Swapping side chains on a nanobody against a DUF4258 protein

A histidine, the only one at the binding site, sits on a loop of the target, a bacterial DUF4258 domain-containing protein. Around it lie glutamates, hydrophobic side chains from helix and strand, and the start of the chain. The binder was a nanobody (VHH) of 115 residues. All structures and binding effects described here were computed, and none was measured.

Target sequence: MIRYDPHAFFQINRREILTSLVEETIANPDKIETKGNKCSFLKCYPERRKMLRVVTREDDHEYVITAYFDRRKPCG

Starting nanobody: QVQLQESGGGLVQPGGSLRLSCAASGSISSISLMGWYRQPPGKQREWVATIYKSGSQYYADSVKGRFAISRDNAKNTVYLQMNDLKPEDTAVYYCNALRKSVMSWGQGTQVTVSS

Computed backbone of the complex, before any changes:
């Protein structure tokens, strides 16, 4: 089961990101990046023209630290 | 390195069933998810289903209710039970596994649904 850090849950709700999109992005990512002790899953949502970035722990890809549409990663 | 071997493909009539297996070997510690994709003839590869180490399951809409993914963590094997098969399900089915942010792929197994 995917679990959310309390901060992640607050930010996802405030940003109006559906948890179903977060889960879809981890399940079927377009790109995966690792930096330090974190892992990012990225998936393009063309209606937003941006990639959704879901950040997890590197040692637990089912623990979500944060999620946001990444302005640095446009897609179409 | 993770090695993946699919099995269980074959020829089946519409409405029939098949069960695919994908065994992981090699450096299999820390596999966080395994899944199935398929490539129909002349089309791009498409996502079918994913199962996490925890057992949580996710499906593409086109197979929801007909396919079931499962995992035997002790054997590091993922299964895809395919029921009510349709000609549109004809494809090469590929298994994948995510370990330490690296996705590994099997070589594929052919599923053909035809009268």
């Amino acid at each position: 089961m995917i679990r959310y850090d309390p901060h992640a849950f607050f930010q996802i709700n405030r940003r109006e990101i559906l948890t179903s999109l977060v889960e879809e992005t981890i399940a079927n990512p377009d790109k995966i990046e690792t930096k330090g002790n974190k892992c990012s899953f990225l998936k393009c949502y063309p209606e937003r023209r941006k990639m959704l970035r879901v950040v997890t722990r590197e040692d637990d890809h089912e623990y979500v630290i944060t999620a946001y549409f990444d302005r640095r990663k446009p897609c179409g | 390195q993770v090695q993946l071997q699919e099995s269980g493909g074959g020829l089946v009539q519409p409405g029939g069933s098949l069960r695919l297996s994908c065994a992981a070997s090699g450096s299999i510690s820390s596999i966080s998810l395994m899944g199935w994709y398929r490539q129909p003839p002349g089309k791009q590869r498409e996502w079918v289903a994913t199962i996490y180490k925890s057992g949580s399951q996710y499906y593409a809409d086109s197979v929801k209710g007909r396919f079931a993914i499962s995992r035997d963590n002790a054997k590091n094997t993922v299964y895809l039970q395919m029921n009510d098969l349709k000609p549109e399900d004809t494809a090469v089915y590929y298994c994948n596994a995510l370990r330490k942010s690296v996705m590994s792929w099997g070589q594929g197994t052919q599923v053909t649904v035809s009268s």

Residues are numbered sequentially along each chain, without an antibody numbering scheme. In the starting model, the binder's CDR2 loop lay against the target's Met1, Glu62 and the helical residues Glu23, Ile26 and Ala27. CDR1 reached target His61, CDR3 extended to the strand residues Ile32, Thr34 and Phe41, and the framework met Ala27 and Asn28. Every swap was made in the binder, and each variant was built on and compared with the working design, the best one so far.

1. The S32K/L33Y/Y52F/S101P variant was predicted to bind about as well as the starting nanobody, which remained the working design. In CDR1, Lys32 lacked the serine's hydrogen bond to target His61, while Tyr33 gained one to the backbone of target Ile26 and packed against Phe41. Phe52 kept the tyrosine's packing, but Pro101 gave up bonds to target Thr34 and Glu58. Gains and losses may have cancelled.

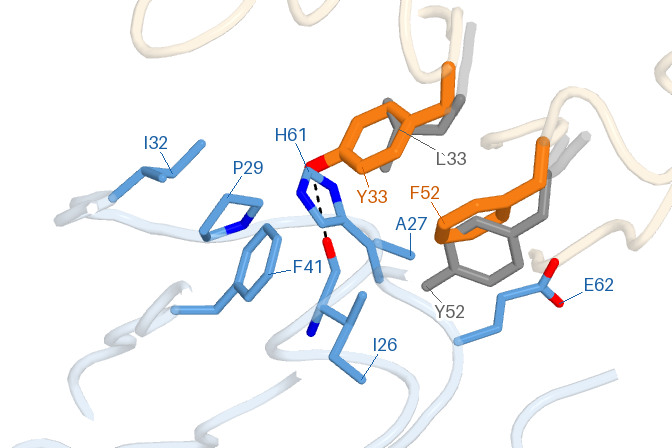
Y52F and L33Y near target Ile26, Phe41 and Glu62, with old side chains gray, new ones orange and target residues blue. Dashes in these pictures mark polar contacts in a single prediction; the description keeps to bonds found in a majority of the models.

2. L33K/Y58I versus the working design: stronger predicted binding, and both swaps were carried forward. Leu33 had only grazed target Ile26, whereas Lys33 hydrogen-bonded to the backbone of target Ala27. A lysine's amine suits the carbonyl oxygens left free at the end of a helix. In CDR2, Ile58 covered target Glu23 and Ala27 as the tyrosine had. The new bond is a plausible source of the gain, though neither swap was tried alone.

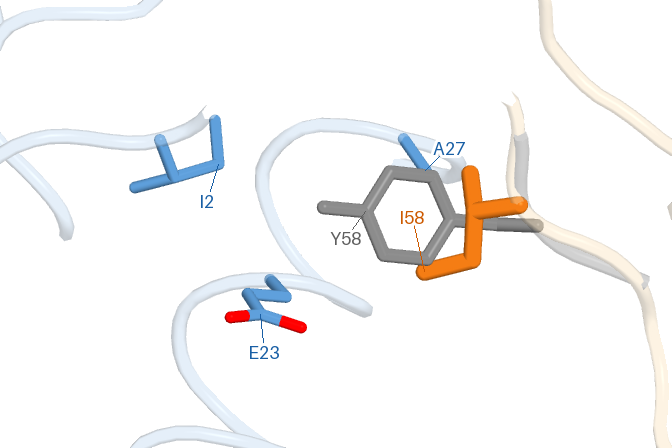
Y58I beside target Ile2, Glu23 and Ala27.

3. Modeling suggested that, upon S56P/K100G, the binder retained its affinity, and the working design stayed as it was. Pro56 replaced a hydrogen bond to the backbone of target Met1 with packing against that residue. Position 100, in CDR3, hardly touched the target as either lysine or glycine. The binder's Ser101 also lost its bond to target Thr34, amid small shifts elsewhere that may have compensated.

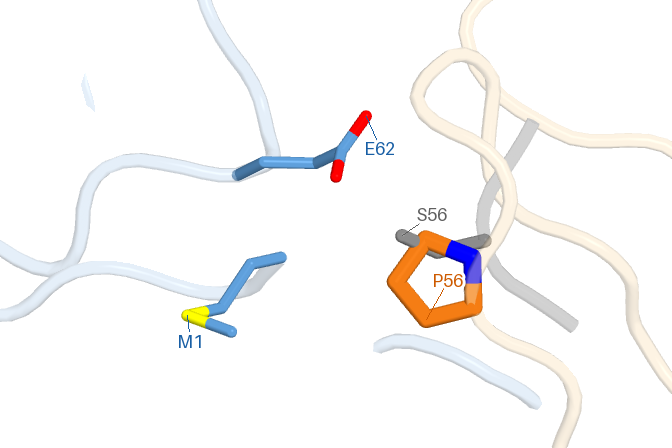
S56P beside target Met1 and Glu62.

4. The S54K/K100R variant was expected to be far less able to bind, and was dropped. Ser54, in CDR2, had hydrogen-bonded to target Glu62 and the backbone of Met1. Lys54 lost the Met1 bond and, although it formed a salt bridge with target Asp60, brought its positive charge close to target Arg3. Arg100 made no lasting contact. The salt bridge probably could not repay that repulsion and the loss of the serine's fit.

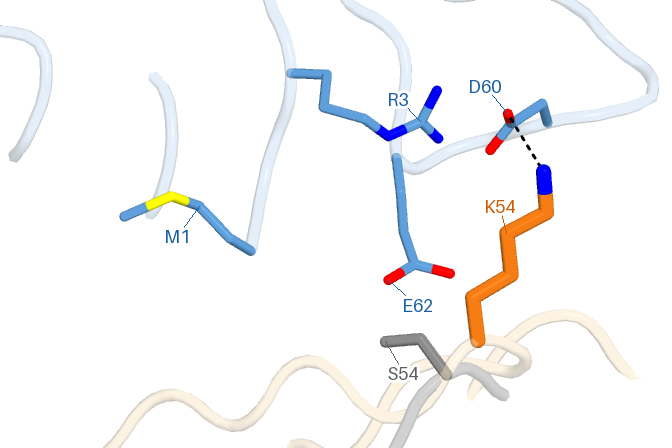
S54K among target Met1, Arg3, Asp60 and Glu62.

5. K33I/Y52N versus the working design: far weaker in the prediction, and not kept. No reliable bound arrangement emerged, so only the old contacts can be described. Lys33 and Tyr52 had both bonded to the backbone of target Ala27, and the tyrosine had also covered target Ile2, Ile26 and Glu62. Isoleucine has no side-chain donor, and asparagine offers little hydrophobic surface, so either swap could have mattered.

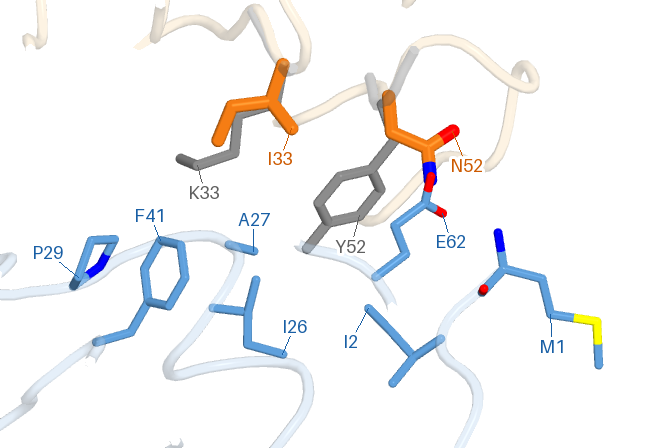
Y52N and K33I, laid onto the earlier design's pose, near target Ile2, Ile26, Ala27 and Glu62.

6. Upon I58Y/S101T, the modeled binder lost much of its affinity, and the swaps were discarded. Tyr58 kept contact with target Glu23 but shifted from Ala27 to Ile2. Thr101 pressed against target Ile32 and Thr34 without making the serine's hydrogen bond to Thr34. Its extra methyl group may have turned the hydroxyl away, although these modest changes hardly explain so large a drop.

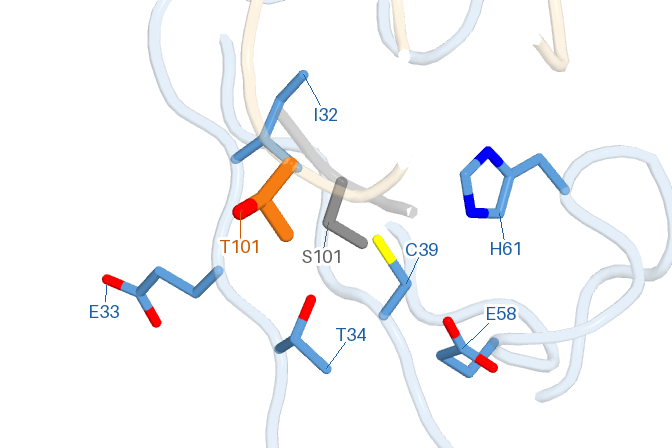
S101T near target Ile32, Thr34 and Glu58.

7. The I58F/S101Q variant was predicted to bind far less well, and was set aside. Phe58 preserved the packing on target Glu23 and Ala27 and added Ile2. Gln101 rested against target Thr34 but no longer bonded to it. Glutamine carries its polar group farther from the backbone than serine does, perhaps too far for a partner this close.

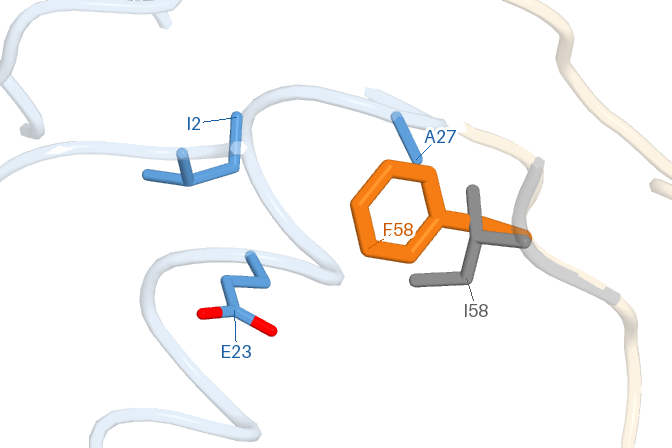
I58F beside target Ile2, Glu23 and Ala27.

8. T50I/Y52F/L98V/S101R versus the working design: far weaker by computation, so none was retained. In CDR2, Ile50 and Phe52 both lacked the hydroxyls that had bonded to the backbone of target Ala27. In CDR3, Leu98 had fitted among target Ile32, Phe41 and His61, but the shorter valine reached only Ile32. Arg101 lay along the target strand without bonding to Thr34, and the binder's Ser32 lost target His61. With so much disturbed, no one swap could be blamed.

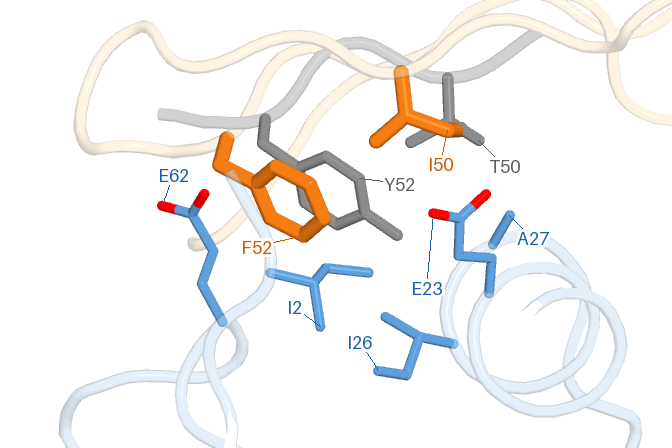
Y52F and T50I near target Ile2, Ile26, Ala27 and Glu62.

9. Modeling suggested that T50M/S54H cost the binder much of its affinity, and the pair was rejected. Met50 still touched target Ala27 but could not replace the threonine's bond to its backbone. His54 bonded to target Asp60 and Glu62 while losing Met1, and the binder's Leu98 slipped off target His61. Larger side chains at these positions may have nudged the whole nanobody out of its seat.

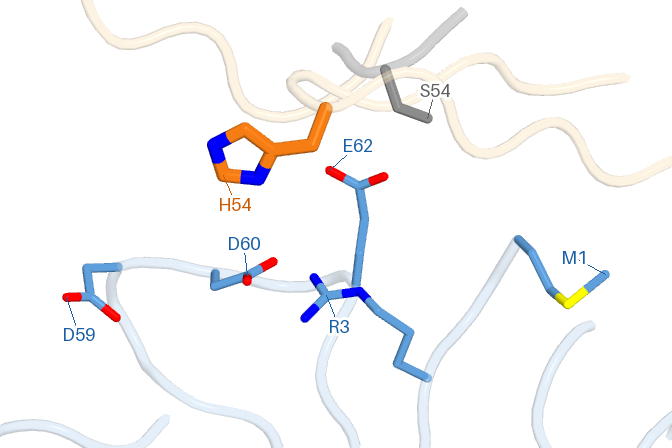
S54H among target Met1, Arg3, Asp60 and Glu62.

10. The I58G/S101R variant was expected to be much less able to bind, and went no further. The model could not place it on the target with confidence. Glycine removed the side chain that had covered target Glu23 and Ala27, while arginine put a long, positive group where serine had bonded to target Thr34. Both ends of the interface may have suffered at once.

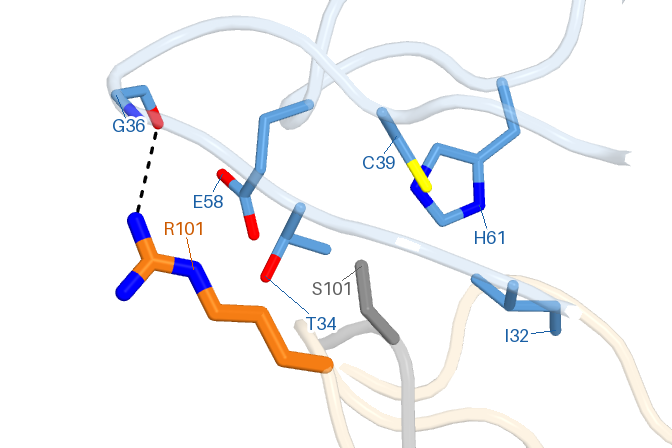
S101R near target Ile32, Thr34, Glu58 and His61.

11. Y52L/K53Y/I58M/K100R versus the working design: stronger predicted binding, and this became the new working design. Leu52 kept the packing on target Ile2 and Glu62, though it gave up Ile26 and the bond to Ala27. Lys53 had only brushed target Glu62, whereas Tyr53 bonded to it through its own backbone. Met58 packed as isoleucine had, Arg100 stayed at the margin, and Ser101 regained a bond to target Glu58. One reading is that the smaller leucine let CDR2 settle around Glu62, but no swap was isolated.

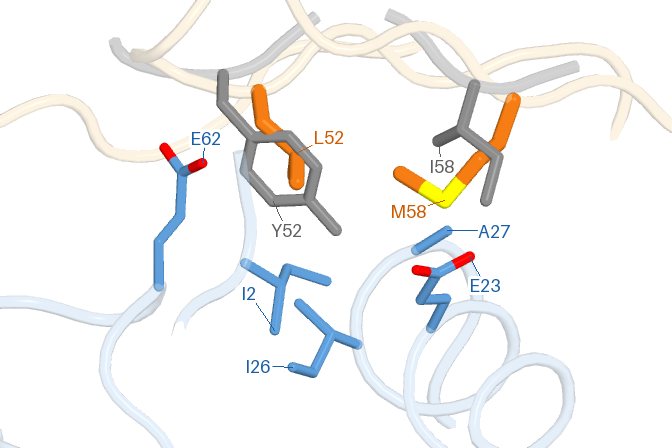
Y52L and I58M near target Ile2, Glu23, Ala27 and Glu62.

12. Upon L52I/L98W, the binder's computed affinity fell steeply, and neither swap was kept. Ile52 lost target Ile2 and only skimmed Glu62, suggesting that branching next to the backbone fitted poorly. Trp98 left target Phe41 and His61 to lie along Pro29 through Ile32, as though too large for the leucine's niche. The binder's Ser32 and Tyr53 also lost their bonds to target His61 and Glu62, respectively.

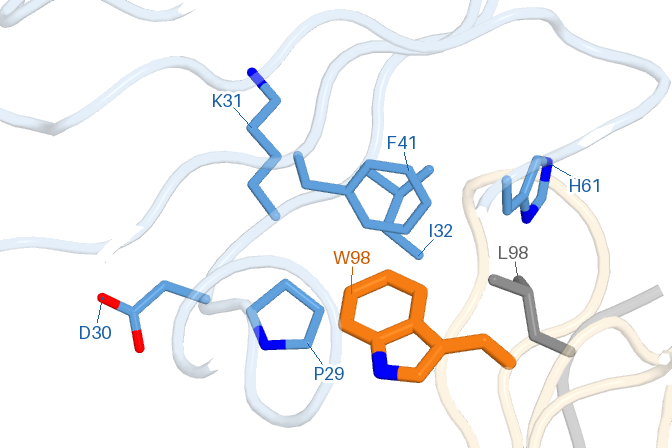
L98W near target Pro29, Ile32, Phe41 and His61.

13. The I28T/Q57A variant was predicted to be about as able to bind, and the working design was unchanged. Neither position 28 in CDR1 nor position 57 in CDR2 held a stable contact with the target, before or after. Belonging to a binding loop does not by itself put a side chain in the interface.

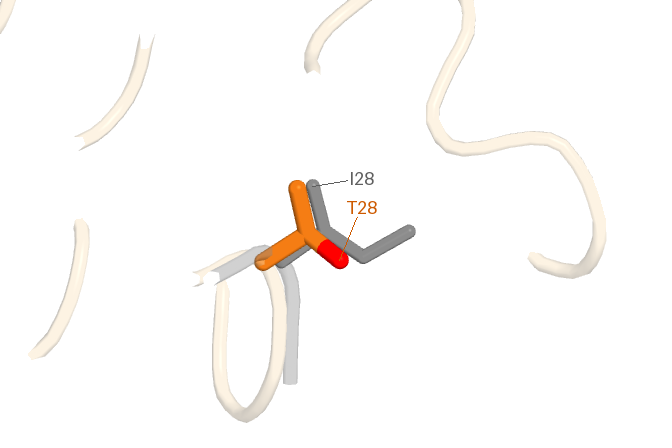
I28T, with no target residue close enough to be drawn.

14. I28T/K33R/L52F/R100G versus the working design: weaker in the model, and not carried forward. Thr28 and Gly100 had little or no contact with the target, and Arg33 added a bond to the backbone of target Ile26. Phe52 traded target Ile2 for Ile26, while the backbones of binder residues 53 and 54 both lost their bonds to target Glu62. A bulkier ring at 52 may have prevented the closer CDR2 fit seen with leucine.

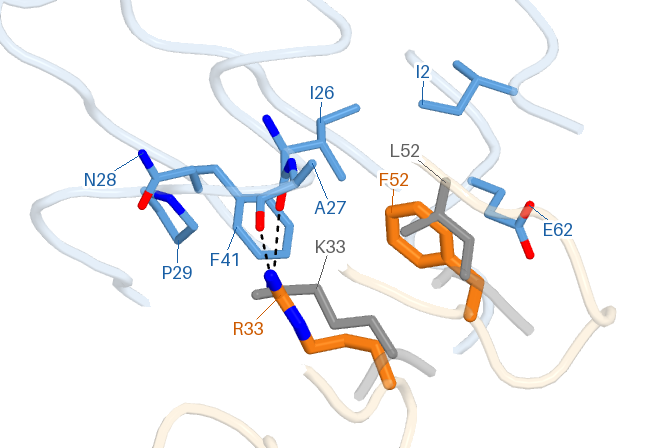
K33R and L52F near target Ile2, Ile26, Ala27 and Glu62.

15. Modeling suggested a large loss of affinity upon L52Y/M58Y/R100G/S101T, so the working design stood. Tyr52 bonded to the backbone of target Ile26, but the CDR2 backbone again lost its bonds to target Glu62. Tyr58 added contact with target Ile2, and Gly100 remained peripheral. Thr101 lacked the serine's bonds to target Thr34 and Glu58, and Leu98 drew away from target His61. Weakening CDR2 and CDR3 together could account for the size of the loss.

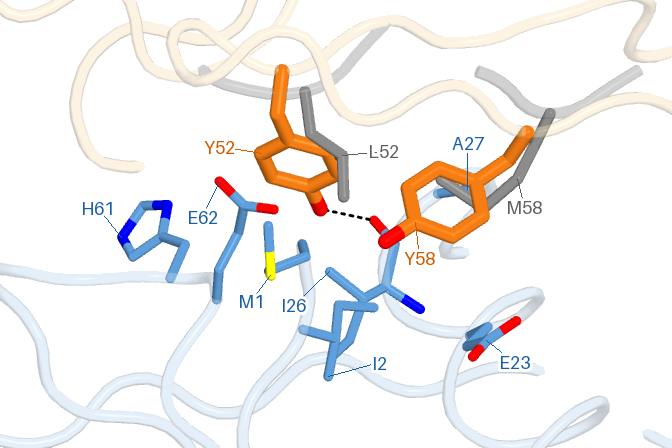
M58Y and L52Y near target Ile2, Glu23, Ile26, Ala27 and Glu62.

16. The L52R/S54F/R100L/S101A variant was expected to bind far more weakly, and was abandoned. It yielded no trustworthy model of the complex. Arginine put a charge where leucine had packed on target Ile2, and phenylalanine and alanine removed the hydroxyls at 54 and 101. Any of these could have contributed, while Leu100 replaced a residue that had scarcely met the target.

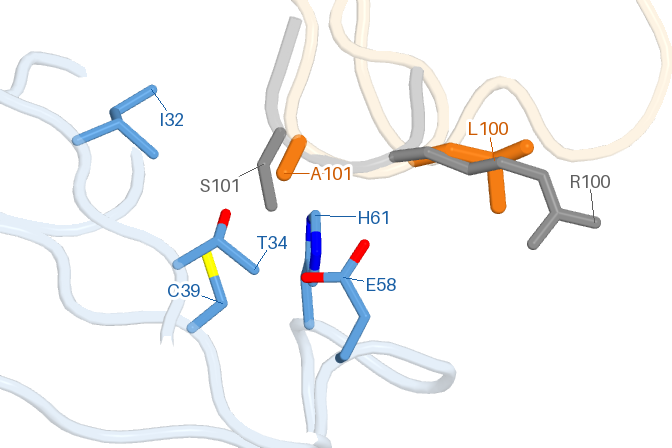
S101A and R100L, laid onto the earlier design's pose, near target Ile32, Thr34, Glu58 and His61.

17. M58Y/S101D versus the working design: stronger predicted binding, and both swaps were adopted. Tyr58 covered target Glu23 and Ala27 as methionine had. Asp101 gave up the bond to target Glu58 but both bonded to and packed against Thr34, and a short carboxylate is a good acceptor for a threonine hydroxyl. The binder's Lys33 also gained contact with target Pro29. Tyr58 had appeared in two much weaker variants alongside Thr101, which suggests that the ring itself had not been their main problem.

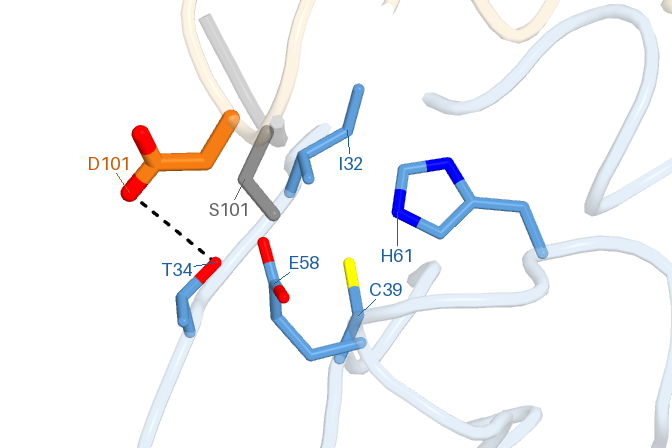
S101D near target Ile32, Thr34, Glu58 and His61.

18. Upon Y53F/S56R/L98G/R100K, the binder lost much of its modeled affinity, and the swaps were dropped. Phe53 lacked the backbone bond to target Glu62, Arg56 exchanged the bond to target Met1 for a salt bridge with Glu23, and Lys100 made only glancing contacts. Gly98 vacated the niche among target Ile32, Phe41 and His61, while Lys33 and Asp101 lost their bonds to the target. The emptied hydrophobic patch is a likely, though unproven, contributor.

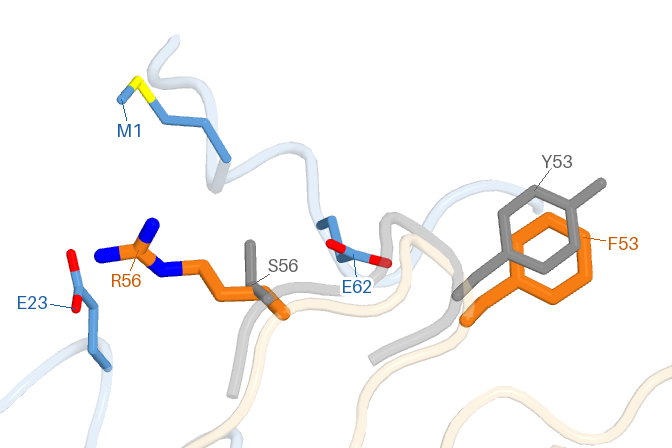
S56R and Y53F near target Met1, Glu23 and Glu62.

19. The K33R/L52V/Y53G/D101E variant was predicted to be far less able to bind, and was not kept. Arg33 gained contacts with target Ile26, Phe41 and His61, but Val52 fell short of target Ile2 and Gly53 lost Glu62. Glu101, one methylene longer than aspartate, touched target Thr34 without bonding to it. The framework's Tyr37 also let go of target Asn28. The arginine's added reach apparently could not offset these losses.

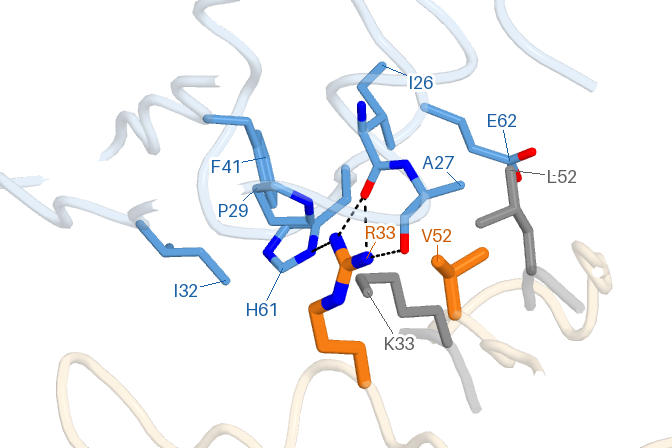
K33R and L52V near target Ile26, Ala27, Phe41, His61 and Glu62.

The best design overall came from variant 17 and was predicted to bind far better than the start, with a confidently modeled interface. It carried L33K/Y52L/K53Y/K100R/S101D, position 58 having returned to tyrosine.

Final nanobody: QVQLQESGGGLVQPGGSLRLSCAASGSISSISKMGWYRQPPGKQREWVATILYSGSQYYADSVKGRFAISRDNAKNTVYLQMNDLKPEDTAVYYCNALRRDVMSWGQGTQVTVSS

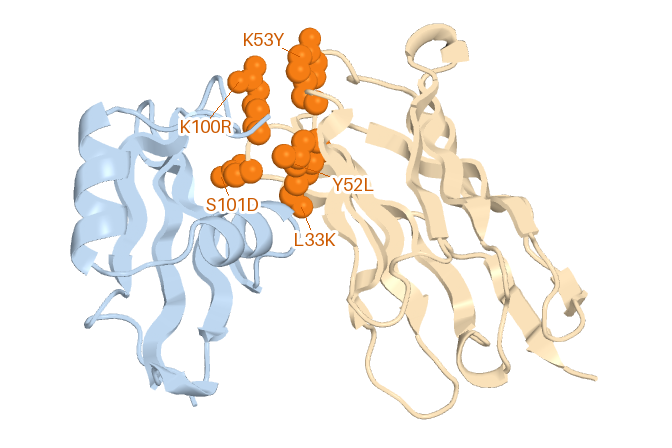
The final complex, with the target pale blue, the binder pale orange and the side chains that differ from the start as orange spheres.

For this target, the predictions favor short polar side chains at close hydrogen-bonding sites and well-sized hydrophobic ones between them, although grouped swaps leave each preference an inference. In CDR2, they favor Leu52 against target Ile2 and Glu62, Tyr53 and Ser54 bonding to Glu62, and Ser54 also holding the backbone of Met1. The backbone of target Ala27 is best met by the binder's Lys33 and Thr50, while Ser32 holds target His61 and the framework's Tyr37 and Trp47 cover Asn28. In CDR3, they favor Leu98 among target Ile32, Phe41 and His61, and aspartate, or else serine, at 101 facing Thr34. Binder position 58 accepts several sizeable hydrophobic side chains, and 28, 57 and 100 appear to matter little.

The predictions argue against bulky residues at binder position 54, nonpolar ones at 50, isoleucine or valine at 52, a larger or smaller residue at 98, and threonine or long side chains at 101. They also give no support to gaining a salt bridge at the expense of the existing close fit.